The binder covered a mostly helical surface of a periplasmic heavy metal sensor from Hymenobacter. That surface ran from an acidic patch, across an exposed methionine and tryptophan, to a turn bearing an arginine and a proline, with the target's hydrophobic N-terminal segment alongside.

Target sequence: MKNFATILLLCSMCYVGSAQPAAPADGSRMTDRAKAMTRQMAEKLPLSEGQYVKVRQLNLRLLTETADVRKQFADDATALDEALANVQMRYEWDLATILRPRQMALYDQSKMSMTAVNLQ

Starting minibinder, 65 residues: SNLSDRERRALMRIVMQAIMKLRIALRYVKEQEEAHGATEESRAAKATLETLIAILLGILARLAQ

Backbone model:
Amino acid sequence: MKNFATILLLCSMCYVGSAQPAAPADGSRMTDRAKAMTRQMAEKLPLSEGQYVKVRQLNLRLLTETADVRKQFADDATALDEALANVQMRYEWDLATILRPRQMALYDQSKMSMTAVNLQ
Amino acid sequence: SNLSDRERRALMRIVMQAIMKLRIALRYVKEQEEAHGATEESRAAKATLETLIAILLGILARLAQ
Repeated sequence: MKNFATILLLCSMCYVGSAQPAAPADGSRMTDRAKAMTRQMAEKLPLSEGQYVKVRQLNLRLLTETADVRKQFADDATALDEALANVQMRYEWDLATILRPRQMALYDQSKMSMTAVNLQ
Repeated sequence: SNLSDRERRALMRIVMQAIMKLRIALRYVKEQEEAHGATEESRAAKATLETLIAILLGILARLAQ
């Protein structure tokens, strides 16, 4: 039980260190980018309809949080790198709850080539 | 030791990623057991994975201090 409390505290500390999620400032463009990202993932990673919807929403969050972090830490490359690492960690934690293990393995393989973090 | 705060947080992220990968592996073993039944090998794999996760959770807790 102490280890679970420590993990929850650490997750809370990661959230405190990140910009709060907010509605995208340019909502239709971010939504279109999330749709495109999800389509590209689905080409390499067969998704059920339920998974597809959840992954698209998670991709929208990833793109939105990445944009917010880049704006917040534009003047501090070290803080920016740390904040982007936290965004990616939370994304992968949540993605692992949506995807089955074999799908997650395929994601890990494709991640080595391109991700939203690596493209920016 | 004299780790900077930033270095400590980076190590914590590495440990968290390792825990995530072990949890994915554990879920895979559980799914195989649901589909095909548990074996001595699958039970041993689960026990090993659970032990490694517990060790890494302990390391994470120490880094957080």

The binder's first helix made most of the contacts, while its second lay against the N-terminal segment. All structures and outcomes here were computed, and none was measured. Each mutant was compared with the parent, meaning the best design up to that point.

## Mutant 1: Leu57Gln

Leu57Gln put an amide on the second helix, where leucine had rested against target Ile7. The swap was computed to be about neutral, and the parent was kept. Gln57 held no lasting contact with the target, which suggested that the leucine's contact had contributed little.

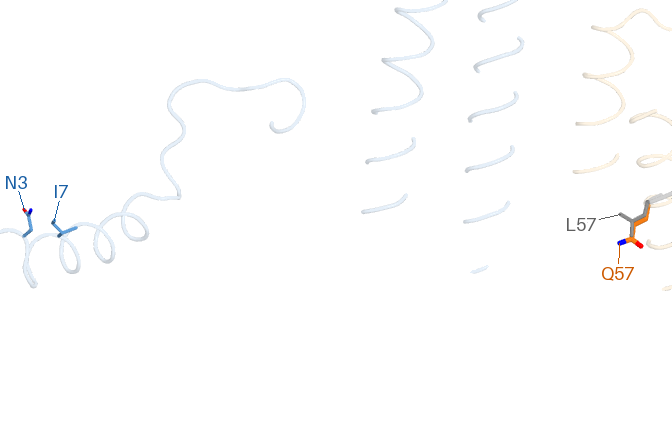
Leu57Gln beside target Asn3 and Ile7, with the old side chain gray, the new one orange and target residues blue. Only one of the repeated predictions is pictured each time, with dashes for its possible hydrogen bonds; a bond that most other predictions lack is treated as absent in the text.

## Mutant 2: Glu31Arg

Glu31Arg reversed the charge of a residue that formed a salt bridge with target Arg100 and leaned on Pro101. It was computed to be unfavorable. No reliable binding arrangement emerged, plausibly because attraction to Arg100 had become repulsion.

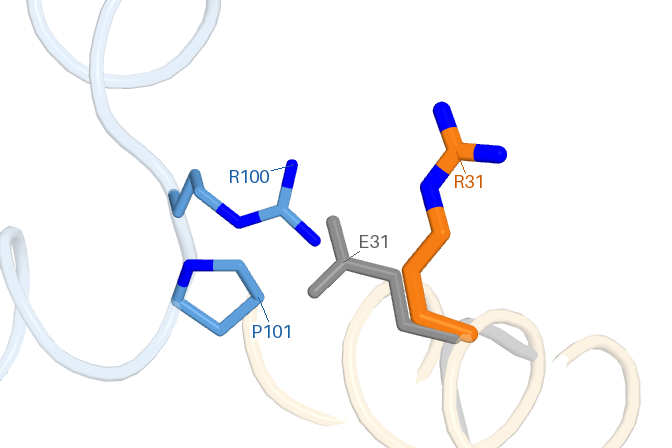
Glu31Arg overlaid on the parent's pose, near target Arg100 and Pro101.

## Mutant 3: Met20His/Arg27Tyr

Binder Met20 had lain against target Glu92 and Trp93, while binder Arg27 touched Pro101 and hydrogen-bonded to the backbone of Ala96 and Leu99. Met20His/Arg27Tyr was computed to be unfavorable, and the binder's placement became uncertain. Histidine is more polar than methionine, and tyrosine cannot reproduce arginine's spread of hydrogen-bond donors, so either could have been responsible.

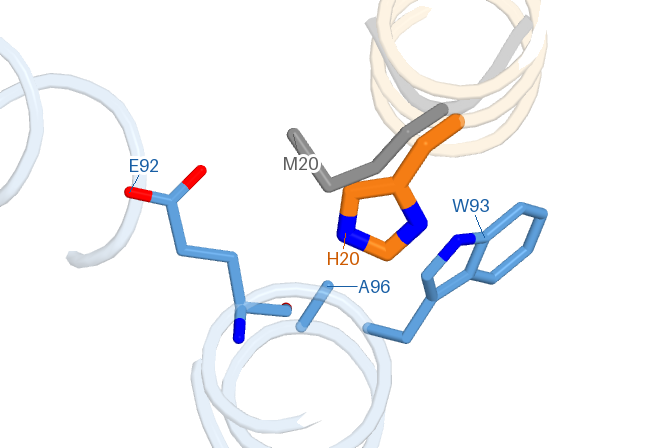
Met20His on the parent's pose, with target Glu92, Trp93 and Ala96.

## Mutant 4: Gln17Asp/Glu31Tyr/Leu57Phe

These swaps replaced Gln17, which grazed target Met89 and Glu92, along with the binder's partners for target Arg100 and Ile7. Together they were computed to be unfavorable, with no dependable pose. Tyrosine could not keep the salt bridge, and aspartate may have been repelled by Glu92, but the effects were not separable.

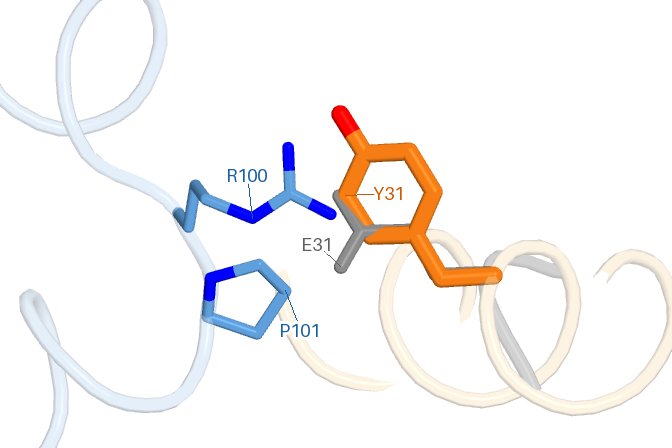
Glu31Tyr superimposed on the parent, beside target Arg100 and Pro101.

## Mutant 5: Arg13Ala

Arg13Ala cut back a side chain that paired with target Glu82 and lay across Ala85. The truncation was computed to be unfavorable and left the complex poorly defined. A methyl group presumably lacked both the reach and the charge to serve this patch.

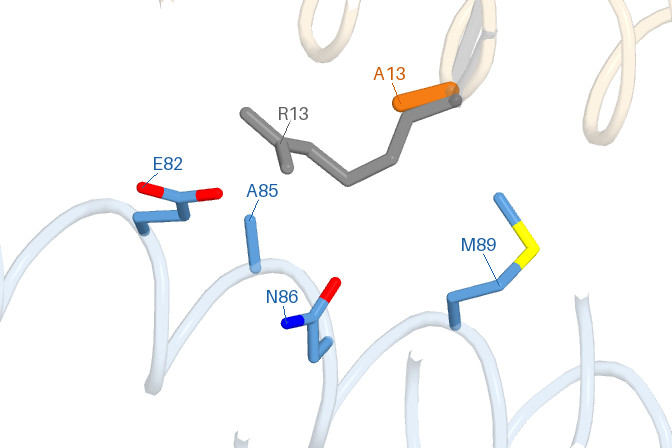
Arg13Ala on the parent's pose, facing target Glu82, Ala85, Asn86 and Met89.

## Mutant 6: Ile19Glu/Ala64Thr

Binder Ile19 had brushed target Trp93, and binder Ala64 sat against target Leu10. Ile19Glu/Ala64Thr was computed to be unfavorable, and the binder found no clear seat. Both swaps brought polarity toward hydrophobic residues, which may have carried a desolvation cost.

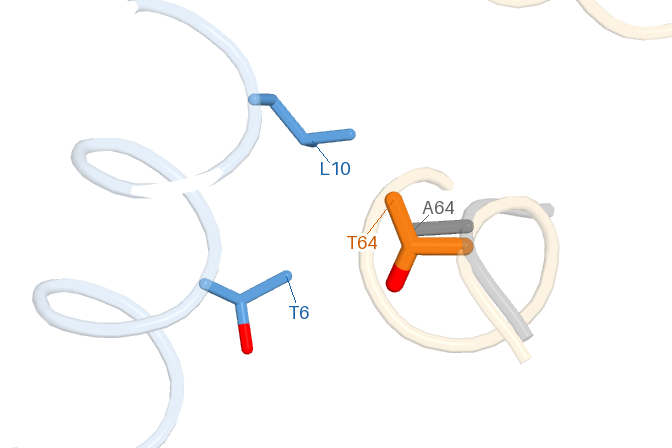
Ala64Thr overlaid on the parent, near target Thr6 and Leu10.

## Mutant 7: Gln17Met

Gln17Met exchanged the glutamine skimming target Met89 and Glu92 for a nonpolar side chain of similar length. It was computed to be strongly favorable, and this mutant became the parent. Met17 settled against both residues, and binder Arg13 also gained contact with Met89. The flexible thioether probably covered the target's methionine and the aliphatic part of its glutamate better than a water-seeking amide could.

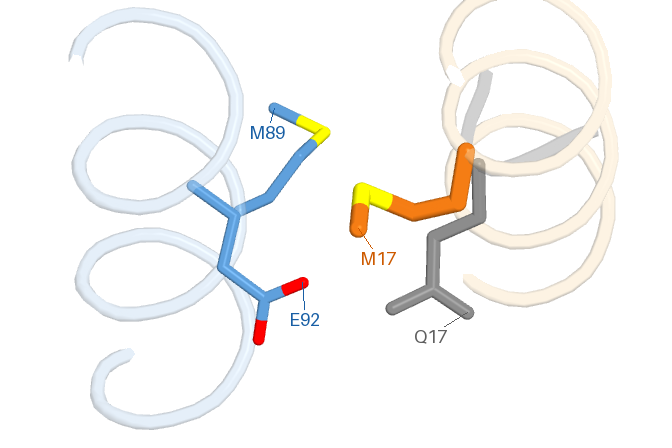
Gln17Met with target Met89 and Glu92.

## Mutant 8: Met17Phe/Met20Arg/Tyr28Glu

In the new parent, Met17 contacted target Met89 and Glu92, Met20 covered target Glu92, Trp93 and Ala96, and Tyr28 lay on target Pro101 and Arg102, hydrogen-bonding to the latter. Met17Phe/Met20Arg/Tyr28Glu was computed to be strongly unfavorable. No trustworthy pose remained, perhaps because charges and a rigid ring had entered closely packed sites all at once.

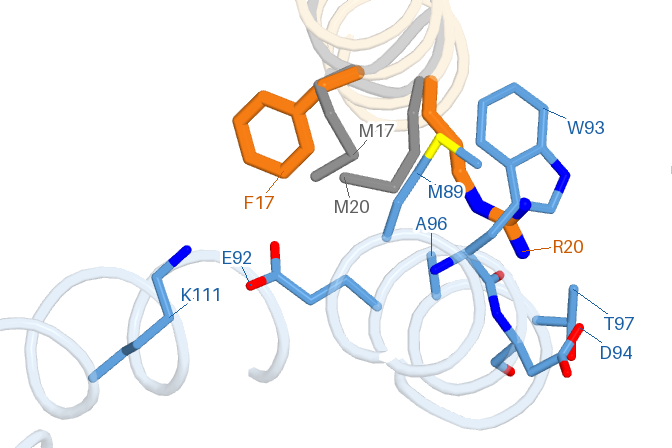
Met20Arg and Met17Phe on the parent's pose, with target residues including Met89, Glu92, Trp93 and Ala96.

## Mutant 9: Tyr28Asp/Ala61Lys

Tyr28Asp/Ala61Lys removed the ring beside target Pro101 and Arg102 and lengthened a residue that scarcely reached target Asn3. The pair was computed to be unfavorable by a large margin, with the binding mode unresolved. Loss of aromatic packing on proline was a reasonable explanation, although the lysine could have contributed.

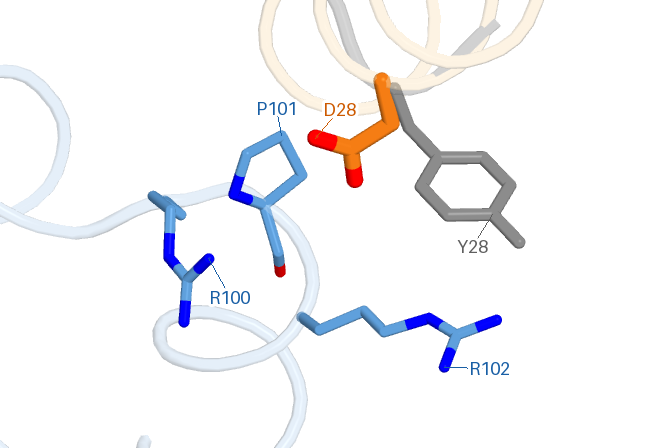
Tyr28Asp superimposed on the parent, by target Arg100, Pro101 and Arg102.

## Mutant 10: Met16Phe

Met16Phe placed a ring where the binder's methionine met target Met89. This single swap was computed to be strongly unfavorable. Phe16 still touched Met89, so the contacts did not explain the result. The site may have accommodated a flexible chain more easily than a broad, rigid one.

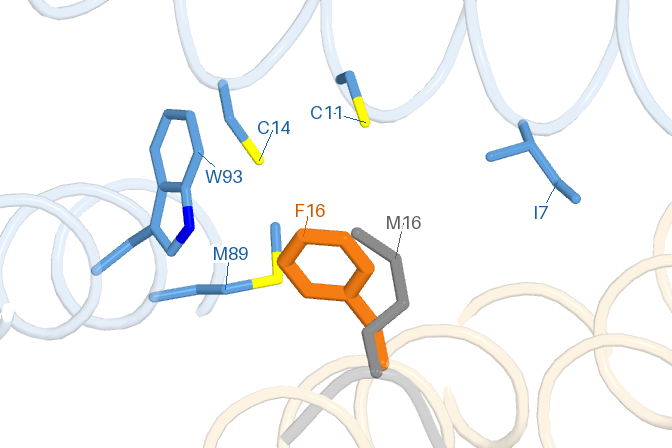
Met16Phe among target Ile7, Cys11, Cys14, Met89 and Trp93.

## Mutant 11: Arg6Leu/Met16Tyr

Binder Arg6 had touched target Thr78 and paired with Glu82, while binder Met16 adjoined Met89. Arg6Leu/Met16Tyr was computed to be highly unfavorable and could not be placed with confidence. That fitted a poor tolerance for rings at position 16, though a charge pair had been removed too.

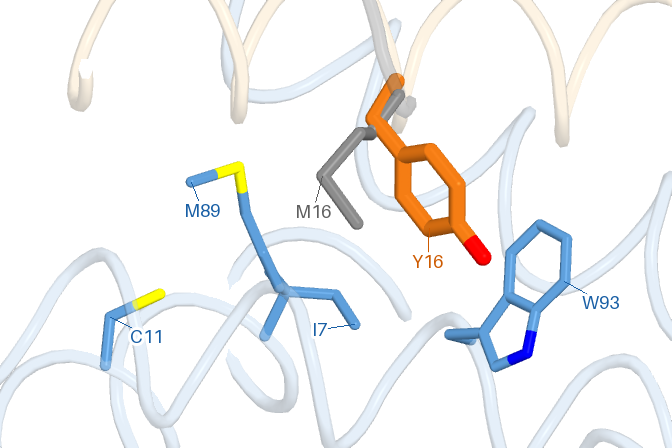
Met16Tyr with target Ile7, Cys11, Met89 and Trp93.

## Mutant 12: Glu31Met/Ala61Gln/Gln65Thr

In this parent, Glu31 rested on target Pro101, Ala61 only grazed target Asn3, and the terminal Gln65 had no stable partner. Glu31Met/Ala61Gln/Gln65Thr was computed to be strongly unfavorable, leaving the pose in doubt. Removing an acid near target Arg100 may have mattered, but this parent did not show that salt bridge, so the inference was weak.

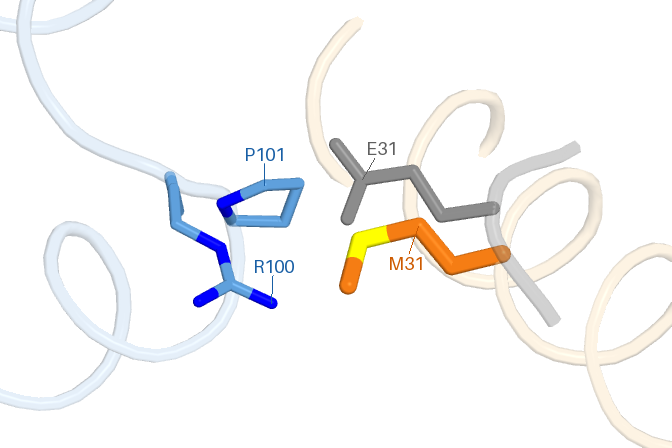
Glu31Met beside target Arg100 and Pro101.

## Mutant 13: Arg6Tyr/Met20Val/Tyr28Asp

These swaps spanned the first helix, altering its contacts with target Thr78 and Glu82, the Trp93 patch, and Pro101 and Arg102. The combination was computed to be very unfavorable, and no convincing complex formed. A lost charge, a shorter central side chain and a missing ring could each have played a part.

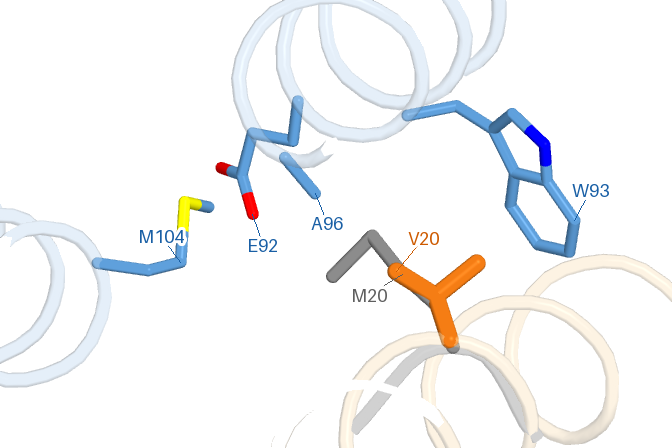
Met20Val on the parent's pose, with target Glu92, Trp93, Ala96 and Met104.

## Mutant 14: Arg6His/Arg9Asp/Met17Phe

This mutant replaced two arginines paired with target Glu82, plus the methionine lying on target Met89 and Glu92. It was computed to be strongly unfavorable, with no settled orientation. Asp9 would probably have faced a like charge, and phenylalanine may have fitted position 17 poorly, though it was never tried alone.

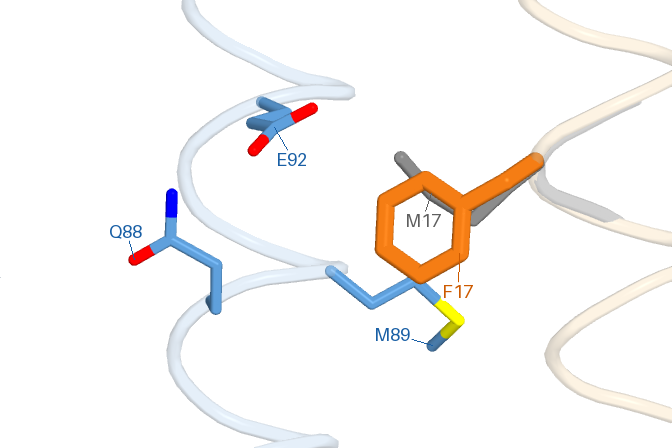
Met17Phe overlaid on the parent, near target Gln88, Met89 and Glu92.

## Mutant 15: Arg23Ile/Ile24Val

The parent's Arg23 made only glancing contact with target Trp93, and its Ile24 sat against target Ala96, Pro101 and Met104. Arg23Ile/Ile24Val was computed to be strongly favorable, and both swaps were carried forward. Ile23 pressed against Trp93, while Val24 kept Pro101 and Met104 but gave up Ala96. A compact hydrocarbon may have suited the indole better than a mobile arginine, or the smaller valine may have eased the fit. Neither swap was isolated.

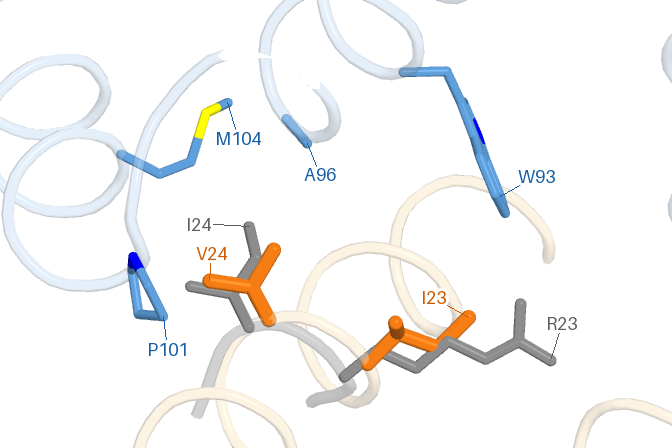
Arg23Ile and Ile24Val with target Trp93, Ala96, Pro101 and Met104.

## Mutant 16: Ile14Arg/Met16Gln/Met20Leu

On the binder, Ile14 had no persistent target contact, Met16 touched target Met89, and Met20 covered target Glu92, Trp93 and Ala96. Ile14Arg/Met16Gln/Met20Leu was computed to be favorable and became the parent. Arg14 stayed clear of the target, Gln16 retained Met89, and Leu20 retained Glu92 and Trp93. Elsewhere, binder Arg27 gained a hydrogen bond to the backbone of target Leu99, and binder Arg13 lost its salt bridge to Glu82. Leucine may have offered similar packing with less flexibility to lose, and arginine may have suited a site outside the interface, but the credit belonged to the set.

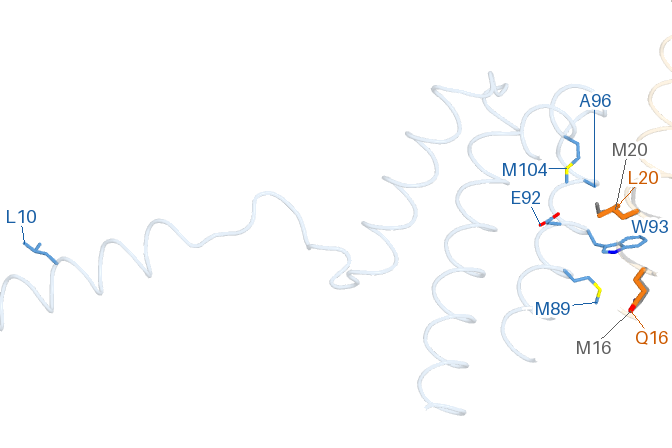
Met20Leu and Met16Gln with target Leu10, Met89, Glu92, Trp93, Ala96 and Met104.

## The resulting design

Mutant 16 was the best overall, with predicted binding far better than the start's. It carried Ile14Arg/Met16Gln/Gln17Met/Met20Leu/Arg23Ile/Ile24Val, and its interface was modelled with confidence.

Final sequence: SNLSDRERRALMRRVQMAILKLIVALRYVKEQEEAHGATEESRAAKATLETLIAILLGILARLAQ

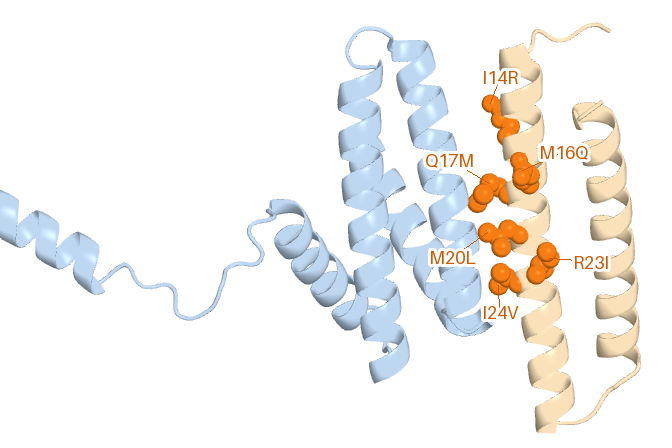
The whole final complex, with the target pale blue, the binder pale orange and side chains that differ from the start as orange spheres.

## What this target wanted

The predictions favored a helix with an aliphatic center: methionine at binder position 17 against target Met89 and Glu92, the binder's Ile19, Leu20 and Ile23 around target Trp93, and its Val24 against target Pro101 and Met104. Of these, only Met17 was shown to help on its own. Position 16 accepted slender, flexible methionine or glutamine.

Polar contacts flanked that center. At one end, binder Arg6 touched target Thr78, Arg9 paired with target Glu82, and Arg13 lay along target Ala85, Asn86 and Met89, hydrogen-bonding to Asn86. Toward the other, binder Lys21 paired with target Asp108 despite the nearby Lys111, Arg27 bonded to the target backbone at Ala96 and Leu99, Tyr28 covered target Pro101, and Glu31 paired with target Arg100.

The clearest things to avoid, each computed as a single swap, were alanine at binder position 13, phenylalanine at 16 and arginine at 31. Combined swaps argued more tentatively against acids at 9, 17, 19 or 28, phenylalanine at 17, replacing Arg6, and histidine, arginine or valine at 20.